Student: The target is a copper chaperone from Cyanobacteriota: MSLKINVPTLADSKEAQKLTDAIATVDPTAKVEVDIESKTVTIDSSDSGKPVASEESIKQAISATGHSIKE

The starting antibody Fv, numbered sequentially along its heavy (H:) and light (L:) chains, is: VH: EVQLVESGGGLVQPGGSLRLSCAASGFTFSDNIMHWVRQAPGKGLEWVGWIFALLGYTDYADSVKGRFTISADTSKNTAYLQMNSLRAEDTAVYYCARNVDNGLYWGQGTLVTVSS VL: DIQMTQSPSSLSASVGDRVTITCRASQDIFDFLAWYQQKPGKAPKLLIYSASNLASGVPSRFSGSGSGTDFTLTISSLQPEDFATYYCQQLISMRTTFGQGTKVEIK

Folding the sequences together gives this model.
Amino acid sequence: MSLKINVPTLADSKEAQKLTDAIATVDPTAKVEVDIESKTVTIDSSDSGKPVASEESIKQAISATGHSIKE
Amino acid sequence: EVQLVESGGGLVQPGGSLRLSCAASGFTFSDNIMHWVRQAPGKGLEWVGWIFALLGYTDYADSVKGRFTISADTSKNTAYLQMNSLRAEDTAVYYCARNVDNGLYWGQGTLVTVSS
Amino acid sequence: DIQMTQSPSSLSASVGDRVTITCRASQDIFDFLAWYQQKPGKAPKLLIYSASNLASGVPSRFSGSGSGTDFTLTISSLQPEDFATYYCQQLISMRTTFGQGTKVEIK
Repeated sequence: MSLKINVPTLADSKEAQKLTDAIATVDPTAKVEVDIESKTVTIDSSDSGKPVASEESIKQAISATGHSIKE
Repeated sequence: EVQLVESGGGLVQPGGSLRLSCAASGFTFSDNIMHWVRQAPGKGLEWVGWIFALLGYTDYADSVKGRFTISADTSKNTAYLQMNSLRAEDTAVYYCARNVDNGLYWGQGTLVTVSS
Repeated sequence: DIQMTQSPSSLSASVGDRVTITCRASQDIFDFLAWYQQKPGKAPKLLIYSASNLASGVPSRFSGSGSGTDFTLTISSLQPEDFATYYCQQLISMRTTFGQGTKVEIK
């Protein structure tokens, strides 16, 4: 699974780390790239046969760190 | 079919306590942001707080912080609102709501009346 | 917290009228705005999300527009079942807030 999510409220690296940690808790297989300048988060989940979190669960986790998201 | 059913409302004296339940069905509530919102009789909507149970995150409106606690029992797919030190101004219909696609989907509500 | 101001507080209209309700945010909320309909004794029902997207099962006579701080809900041809109170809500913050409501009454 690959997601690219716009997070307009993302301001700095402290918030980016909070986002990354929340996503990793929900989906330990996720590789997370955060681009603070463009306000985007890219999530690539493993397709190695392990279960991955749903797209909705990842979006909810990002929102729970205090951010709003767009796709 | 997605449903949210609030329960536990009733009459309580000022200073008392009450616990509300929000039973979810048709989805796993623990990986969904769940809000509590209240409406005093004849008044508008007031956000109370939220929970994301999977990460253990909560936040509260300033008007209830320190008095209300939101919790969950994931085995029962149920969220709770523990209300302590109740005041007359806490009288309201309390709704739980699921946050999906930047919008709220609401239960039917449960009435809490705080009166001596 | 972000303040949401609705206008008008109430209005009277006839079946078939075009109705416009406005909502203003105290700061930029981009398009993170929802509209709800509430009938007496009932829970609010989602009409519009993300400022302009119609929620599932909502009639096409409802529409939303705006971004930033100024938003509009429009009912193109008012029906008898549309007499209700309408609320806007900002969702840019998890500390979400609502407008005070607009009551739409039969003239």

Every structure and binding verdict here is a prediction from a modeled interface, not a measurement.

The first step is H:I33L/H:L54V/L:D31L/L:M94D. H:I33 touches the target's Q60, S63 and A64, H:L54 its V26, and L:M94 its S63 and G66, while L:D31 forms a salt bridge with its K70. How does this set change binding?

Tutor: It erodes predicted binding. The variant cannot be placed reliably on the target, so no single substitution can be blamed. The starting design remains the parent sequence, the best so far, on which the next step builds.

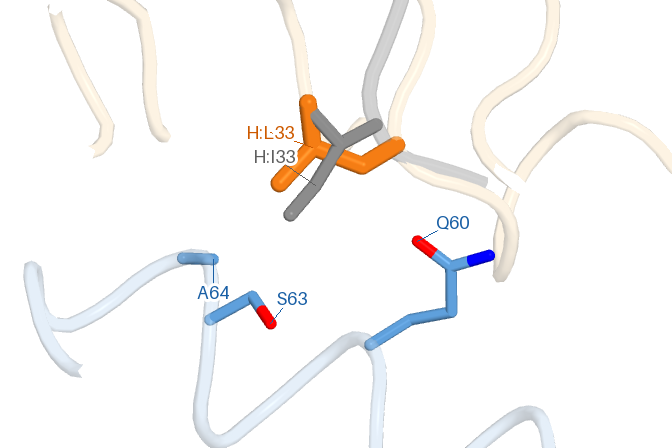
H:I33L near target Q60, S63 and A64, with the old side chain gray, the new one orange and target residues blue. Here and below, any dashes link polar atoms that lie close in one sampled model; the description keeps to bonds found in a majority of the models.

Student: H:D31 hydrogen-bonds to target S57, H:N32 grazes Q60, H:W50 rests on A64, and L:I92 contacts T9 and S68. Is binding enhanced by H:D31S/H:N32L/H:W50L/L:I92S?

Tutor: No, it is predicted to be diminished. There is no dependable bound structure to show which substitution matters, and all are dropped.

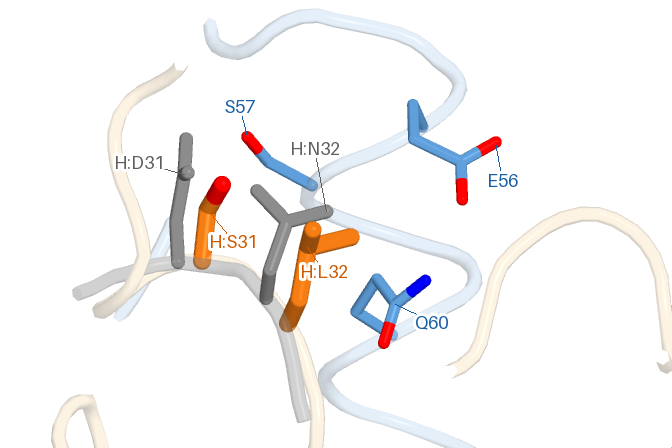
H:D31S/H:N32L laid onto the parent's pose, with target E56, S57 and Q60.

Student: H:Y57, in CDR-H2, lies against target A64. Before I order H:Y57V, does it hurt binding?

Tutor: No, it is predicted to help greatly, and it enters the parent sequence. Valine only brushes A64. Elsewhere, H:D31 moves its hydrogen bond from target S57 to S54, H:N32 gains one to E56, and H:F52 meets S57. The smaller side chain may let the heavy-chain loops settle differently along the target's helix.

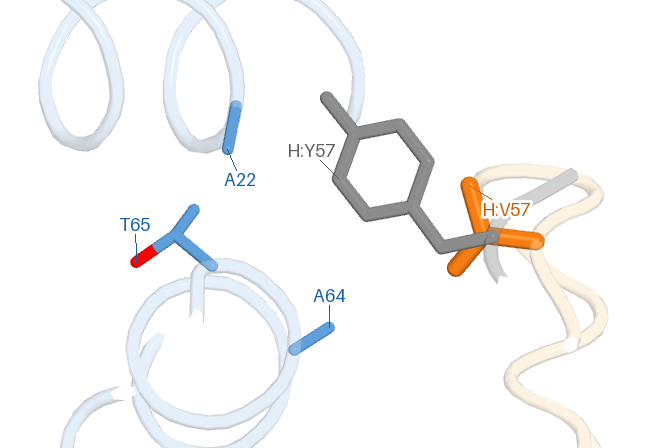
H:Y57V with target A22, A64 and T65.

Student: H:W50, also in CDR-H2, covers target A64. Any binding penalty from H:W50M?

Tutor: Yes, a large predicted penalty, and the complex has no trustworthy arrangement. A broad, rigid indole may enclose the small alanine and support neighboring loops in a way flexible methionine cannot.

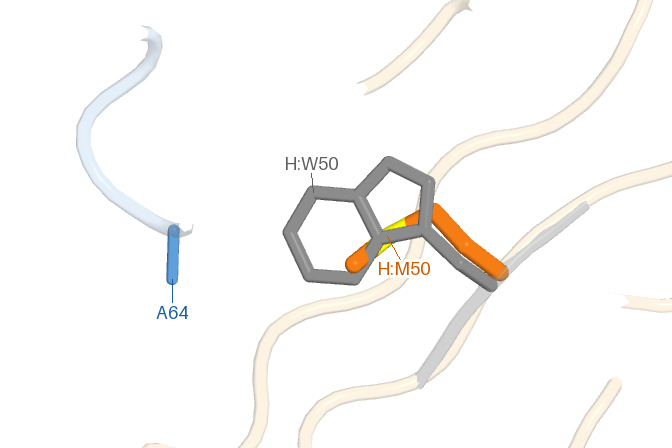
H:W50M with target A64.

Student: L:L91, in CDR-L3, hydrogen-bonds through its backbone to target S68. Briefly, what does L:L91G do to binding?

Tutor: It weakens modeled binding. The backbone bond survives, but L:F30 loses a contact with target T9. Glycine may loosen the loop, so leucine's side chain could be providing structural support.

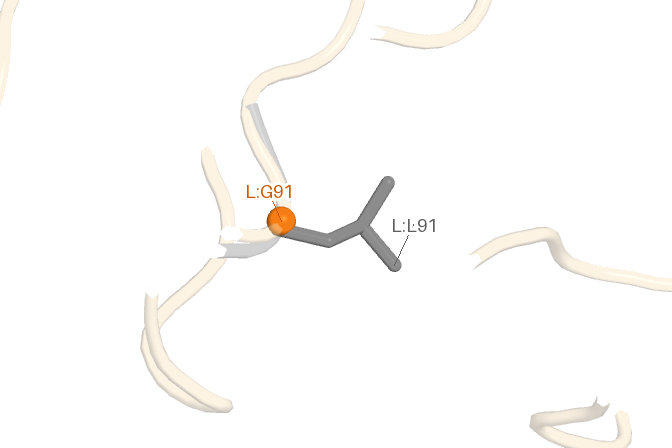
L:L91G, with no target residue near enough to draw.

Student: H:N102, in CDR-H3, hydrogen-bonds to the backbone of target I69. Does H:N102R enhance binding?

Tutor: No, predicted binding is sharply diminished. Arginine merely skims target I69, K70 and E71. H:I33 picks up packing with Q60 and L:F30 with K70, but the contacts gained with H:Y57V disappear. A short amide seems suited to this strand's backbone, whereas a long arginine probably shifts the fit.

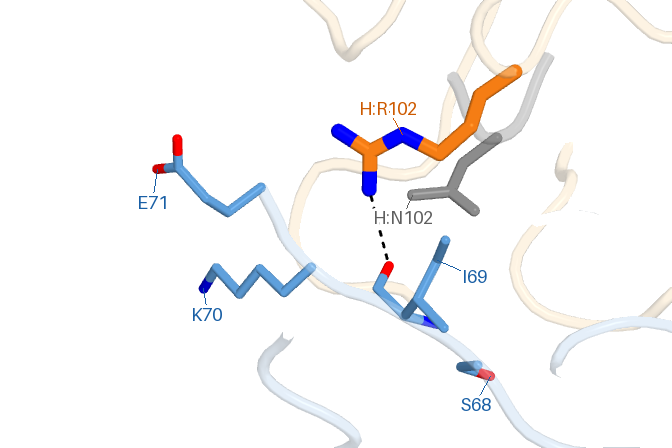
H:N102R with target S68, I69, K70 and E71.

Student: H:N32, in CDR-H1, hydrogen-bonds to target E56. If I put H:N32Y on the order sheet, does binding suffer?

Tutor: No, the prediction is that it helps, so it joins H:Y57V in the parent sequence. Tyrosine lies against target E56 and Q60. H:D31 loses its bond to S54, H:F52 its contact with S57, and L:F30 its contact with T9. Packing a ring along two long helix side chains plausibly outweighs those losses.

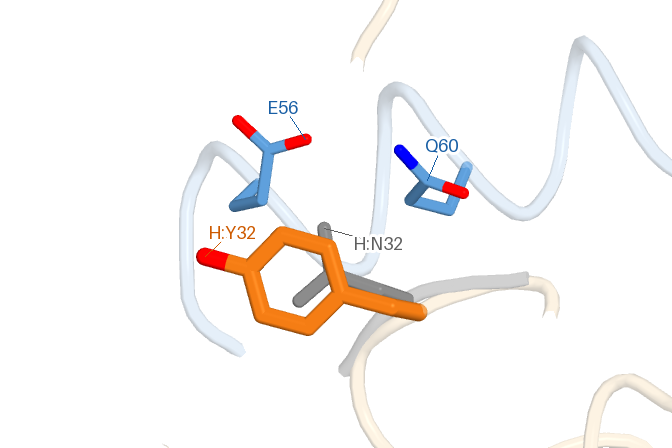
H:N32Y with target E56 and Q60.

Student: Next door, H:I33 bonds through its backbone to target Q60 and nestles against S63 and A64. Is there a penalty from H:I33R?

Tutor: Yes, a severe one in the model, with no reliable placement on the target. This snug site probably lacks room for arginine, or a partner for its charge.

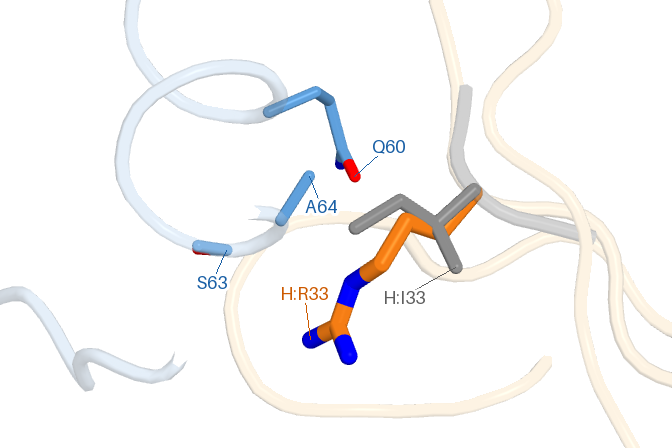
H:I33R with target Q60, S63 and A64.

Student: L:F30, in CDR-L1, leans on target P8. How does L:F30P change binding?

Tutor: It erodes computed binding. Proline makes no lasting target contact, L:F32 leaves target I69, and L:I92 loses its backbone-to-backbone bond with S68. H:D101 also comes near the like-charged target E71. Proline may distort the loop as well as removing a packing surface.

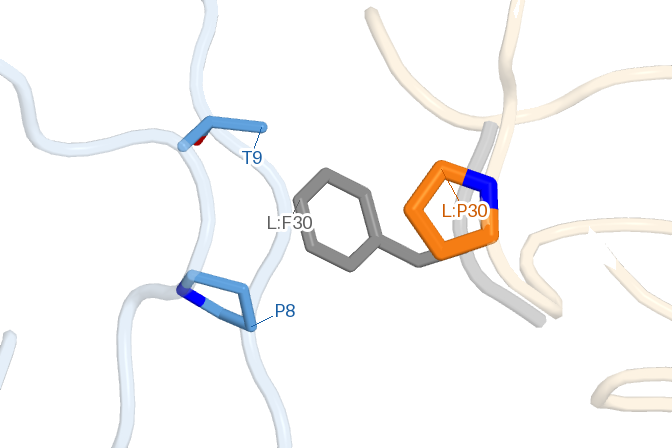
L:F30P with target P8 and T9.

Student: In the same loop, L:F32 spans target P8, S68, I69 and K70. Is binding enhanced by L:F32Q?

Tutor: No, it is expected to be greatly diminished. Glutamine keeps only the S68 contact. L:L91 and L:I92 each lose a backbone hydrogen bond to that serine, although L:F30 regains target T9. The ring likely bridges the target's loop and strand while keeping CDR-L3 aligned.

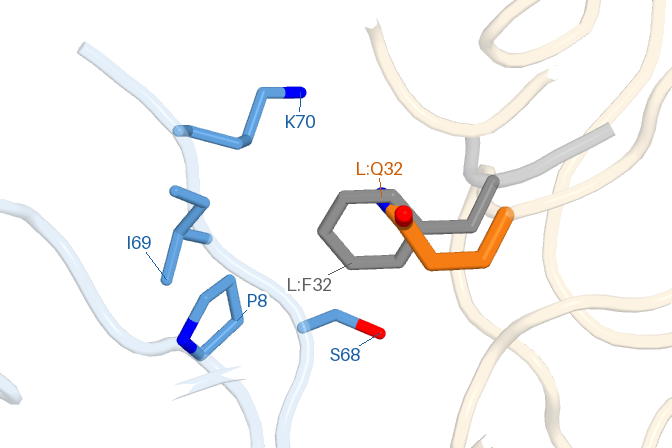
L:F32Q with target P8, S68, I69 and K70.

Student: Between those phenylalanines, L:D31 pairs with target K70. Before I order L:D31L on its own, does it hurt?

Tutor: Yes, predicted binding suffers badly. Leucine hardly reaches K70 and cannot form a salt bridge, and H:D101 again approaches target E71. Losing the charge pair is the likely cause, and it may have contributed to the first step's result too.

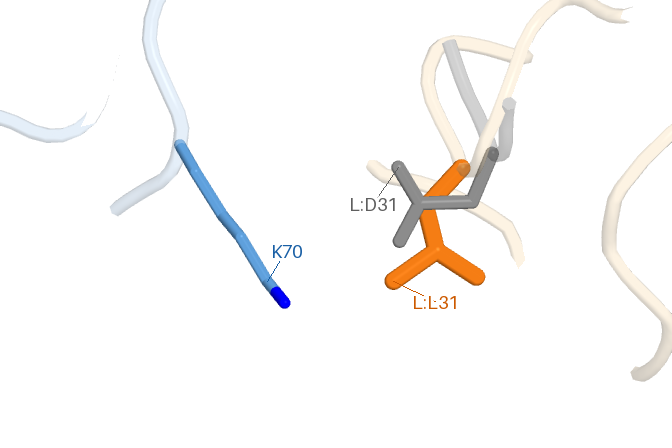
L:D31L with target K70.

Student: L:S93, in CDR-L3, makes only glancing contact with target G66 and S68. Any penalty from L:S93L?

Tutor: None predicted, and no bonus either, so the parent sequence keeps serine. Leucine reaches target T9, while H:N99 loses its side-chain hydrogen bond to Q60. The gain and loss may offset each other.

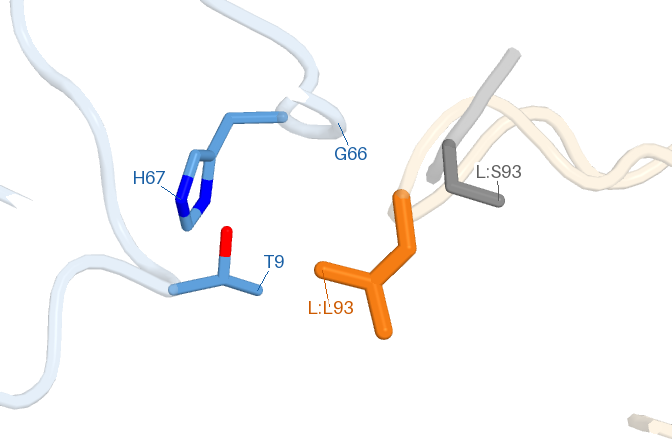
L:S93L with target T9, G66 and H67.

Student: H:N99, in CDR-H3, holds target Q60 through both backbone and side-chain hydrogen bonds. How does H:N99E affect binding?

Tutor: It strongly erodes predicted binding. Only the backbone bond to Q60 remains. L:M94 gains contact with target G66, but L:I92 loses its backbone pairing with S68. Glutamate is longer, charged and lacks the amide's hydrogen-bond donor, which probably makes it a poor partner here.

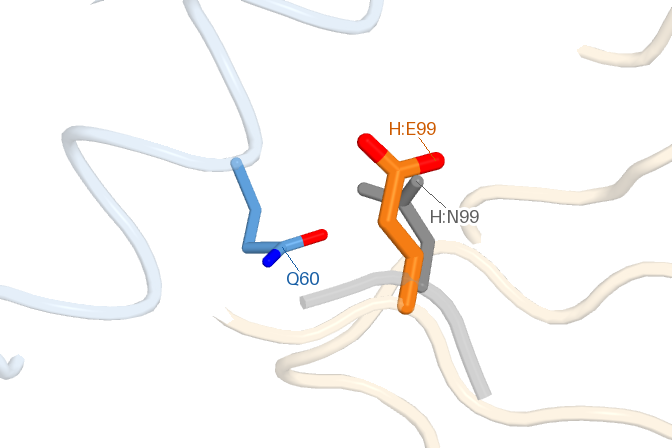
H:N99E with target Q60.

Student: H:L54 sits against target V26, while H:V57 and H:V100 just graze A64 and Q60, respectively. L:I92 touches target T9 and bonds through its backbone to S68. Is binding enhanced by H:L54N/H:V57Y/H:V100K/L:I92T?

Tutor: Yes, enhanced in the prediction, and the whole set enters the parent sequence. H:N54 trades the V26 contact for a hydrogen bond to target S57, H:Y57 rests on A64 again, and H:K100 only grazes Q60. L:T92 keeps the S68 bonds but gives up T9, which L:F30 now touches, and H:F52 regains S57.

No substitution can take the credit alone. Tyrosine returns even though its removal helped earlier, so either its effect depends on its neighbors or the other changes cover its cost.

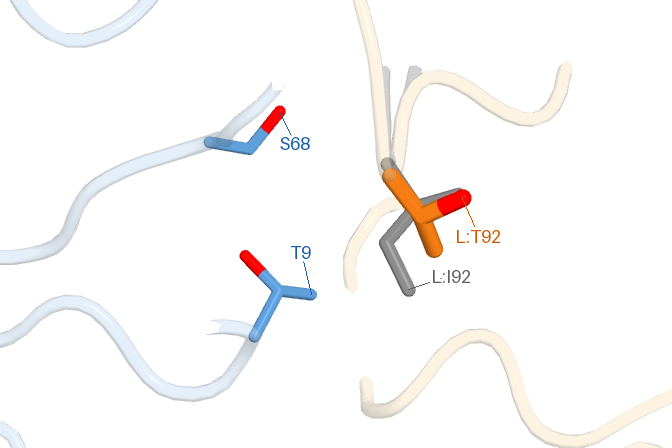
L:I92T with target T9 and S68.

Student: L:F30 now contacts target P8 and T9. Before L:F30L goes on the order sheet, does it hurt binding?

Tutor: No, it is predicted to be essentially neutral, and phenylalanine stays. Leucine keeps P8 but not T9, and L:T92 loses its backbone pairing with target S68. Taken with the proline result, this suggests that a hydrophobic side chain reaching P8 matters more than aromaticity.

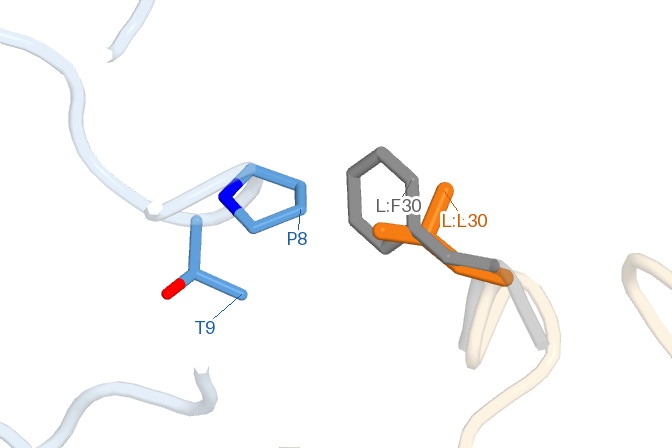
L:F30L with target P8 and T9.

Student: H:K100, in CDR-H3, scarcely meets target Q60. Does H:K100T carry a binding penalty?

Tutor: Yes, a predicted penalty. Threonine touches Q60 just as lightly, but H:D101 comes near the like-charged target E56, and H:N102 loses its bond to I69. Lysine may act indirectly, by shaping the loop or offsetting nearby negative charge.

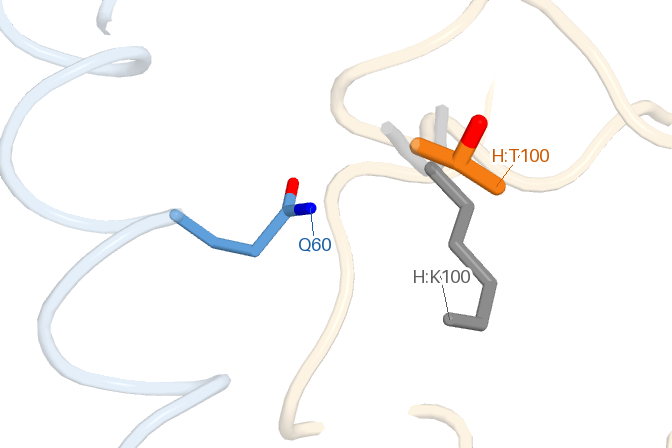
H:K100T with target Q60.

Student: H:I33 still has its backbone bond to target Q60 and its packing with S63 and A64. How does H:I33L alone change binding?

Tutor: It leaves predicted binding about as it is, so isoleucine stays. Leucine keeps those contacts and adds packing against Q60. Unlike arginine, a hydrophobic residue of similar size seems to fit. It is thus an unlikely cause of the first step's loss, though the parent sequence has since changed.

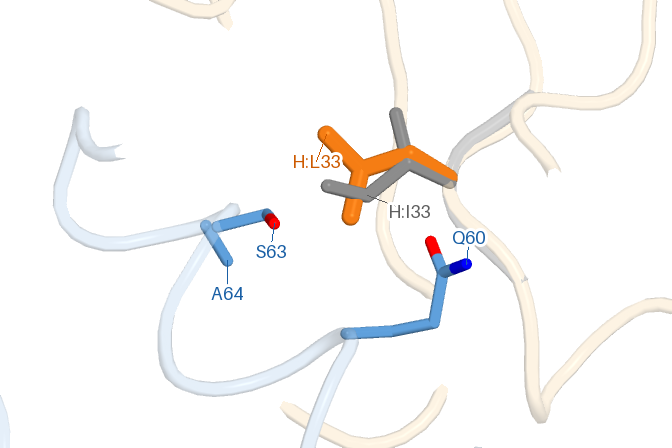
H:I33L with target Q60, S63 and A64.

Student: Which design comes out best overall?

Tutor: The one carrying H:N32Y/H:L54N/H:V100K/L:I92T, with the original H:Y57 restored. It is predicted to bind far better than the start, and its interface is modeled with confidence. Its sequence is: VH: EVQLVESGGGLVQPGGSLRLSCAASGFTFSDYIMHWVRQAPGKGLEWVGWIFANLGYTDYADSVKGRFTISADTSKNTAYLQMNSLRAEDTAVYYCARNKDNGLYWGQGTLVTVSS VL: DIQMTQSPSSLSASVGDRVTITCRASQDIFDFLAWYQQKPGKAPKLLIYSASNLASGVPSRFSGSGSGTDFTLTISSLQPEDFATYYCQQLTSMRTTFGQGTKVEIK

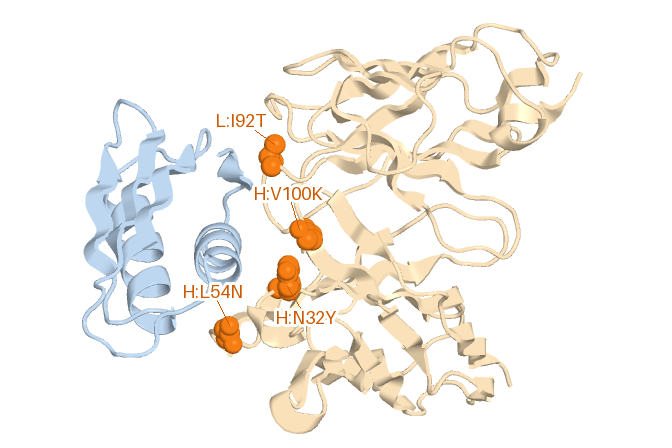
The whole final complex, with the target pale blue, the binder pale orange and side chains that differ from the start as orange spheres.

Student: So what does this target want from a binder?

Tutor: The predictions favor gripping two main surfaces. Along the target helix from E56 to A64, they favor aromatic packing from H:Y32 and H:W50, isoleucine or leucine at H:33, and an amide at H:99 for Q60. H:F52 and H:L55 also pack here, though neither is varied, and H:N54 bonds to S57, though its own contribution is unresolved.

Along the target strand from S68 to K70, they favor asparagine at H:102 for the I69 backbone, aspartate at L:31 for K70, phenylalanine at L:32, and a CDR-L3 backbone positioned to bond with S68. Phenylalanine or leucine at L:30 covers the nearby target P8, and lysine is preferred to threonine at H:100 despite little direct contact.

They disfavor long charged side chains at H:33, H:99 and H:102, flexible replacements for the rings at H:50 and L:32, and loss of the salt bridge. Glycine at L:91 and proline at L:30 are also best avoided, probably because they unsettle the loops that present these contacts.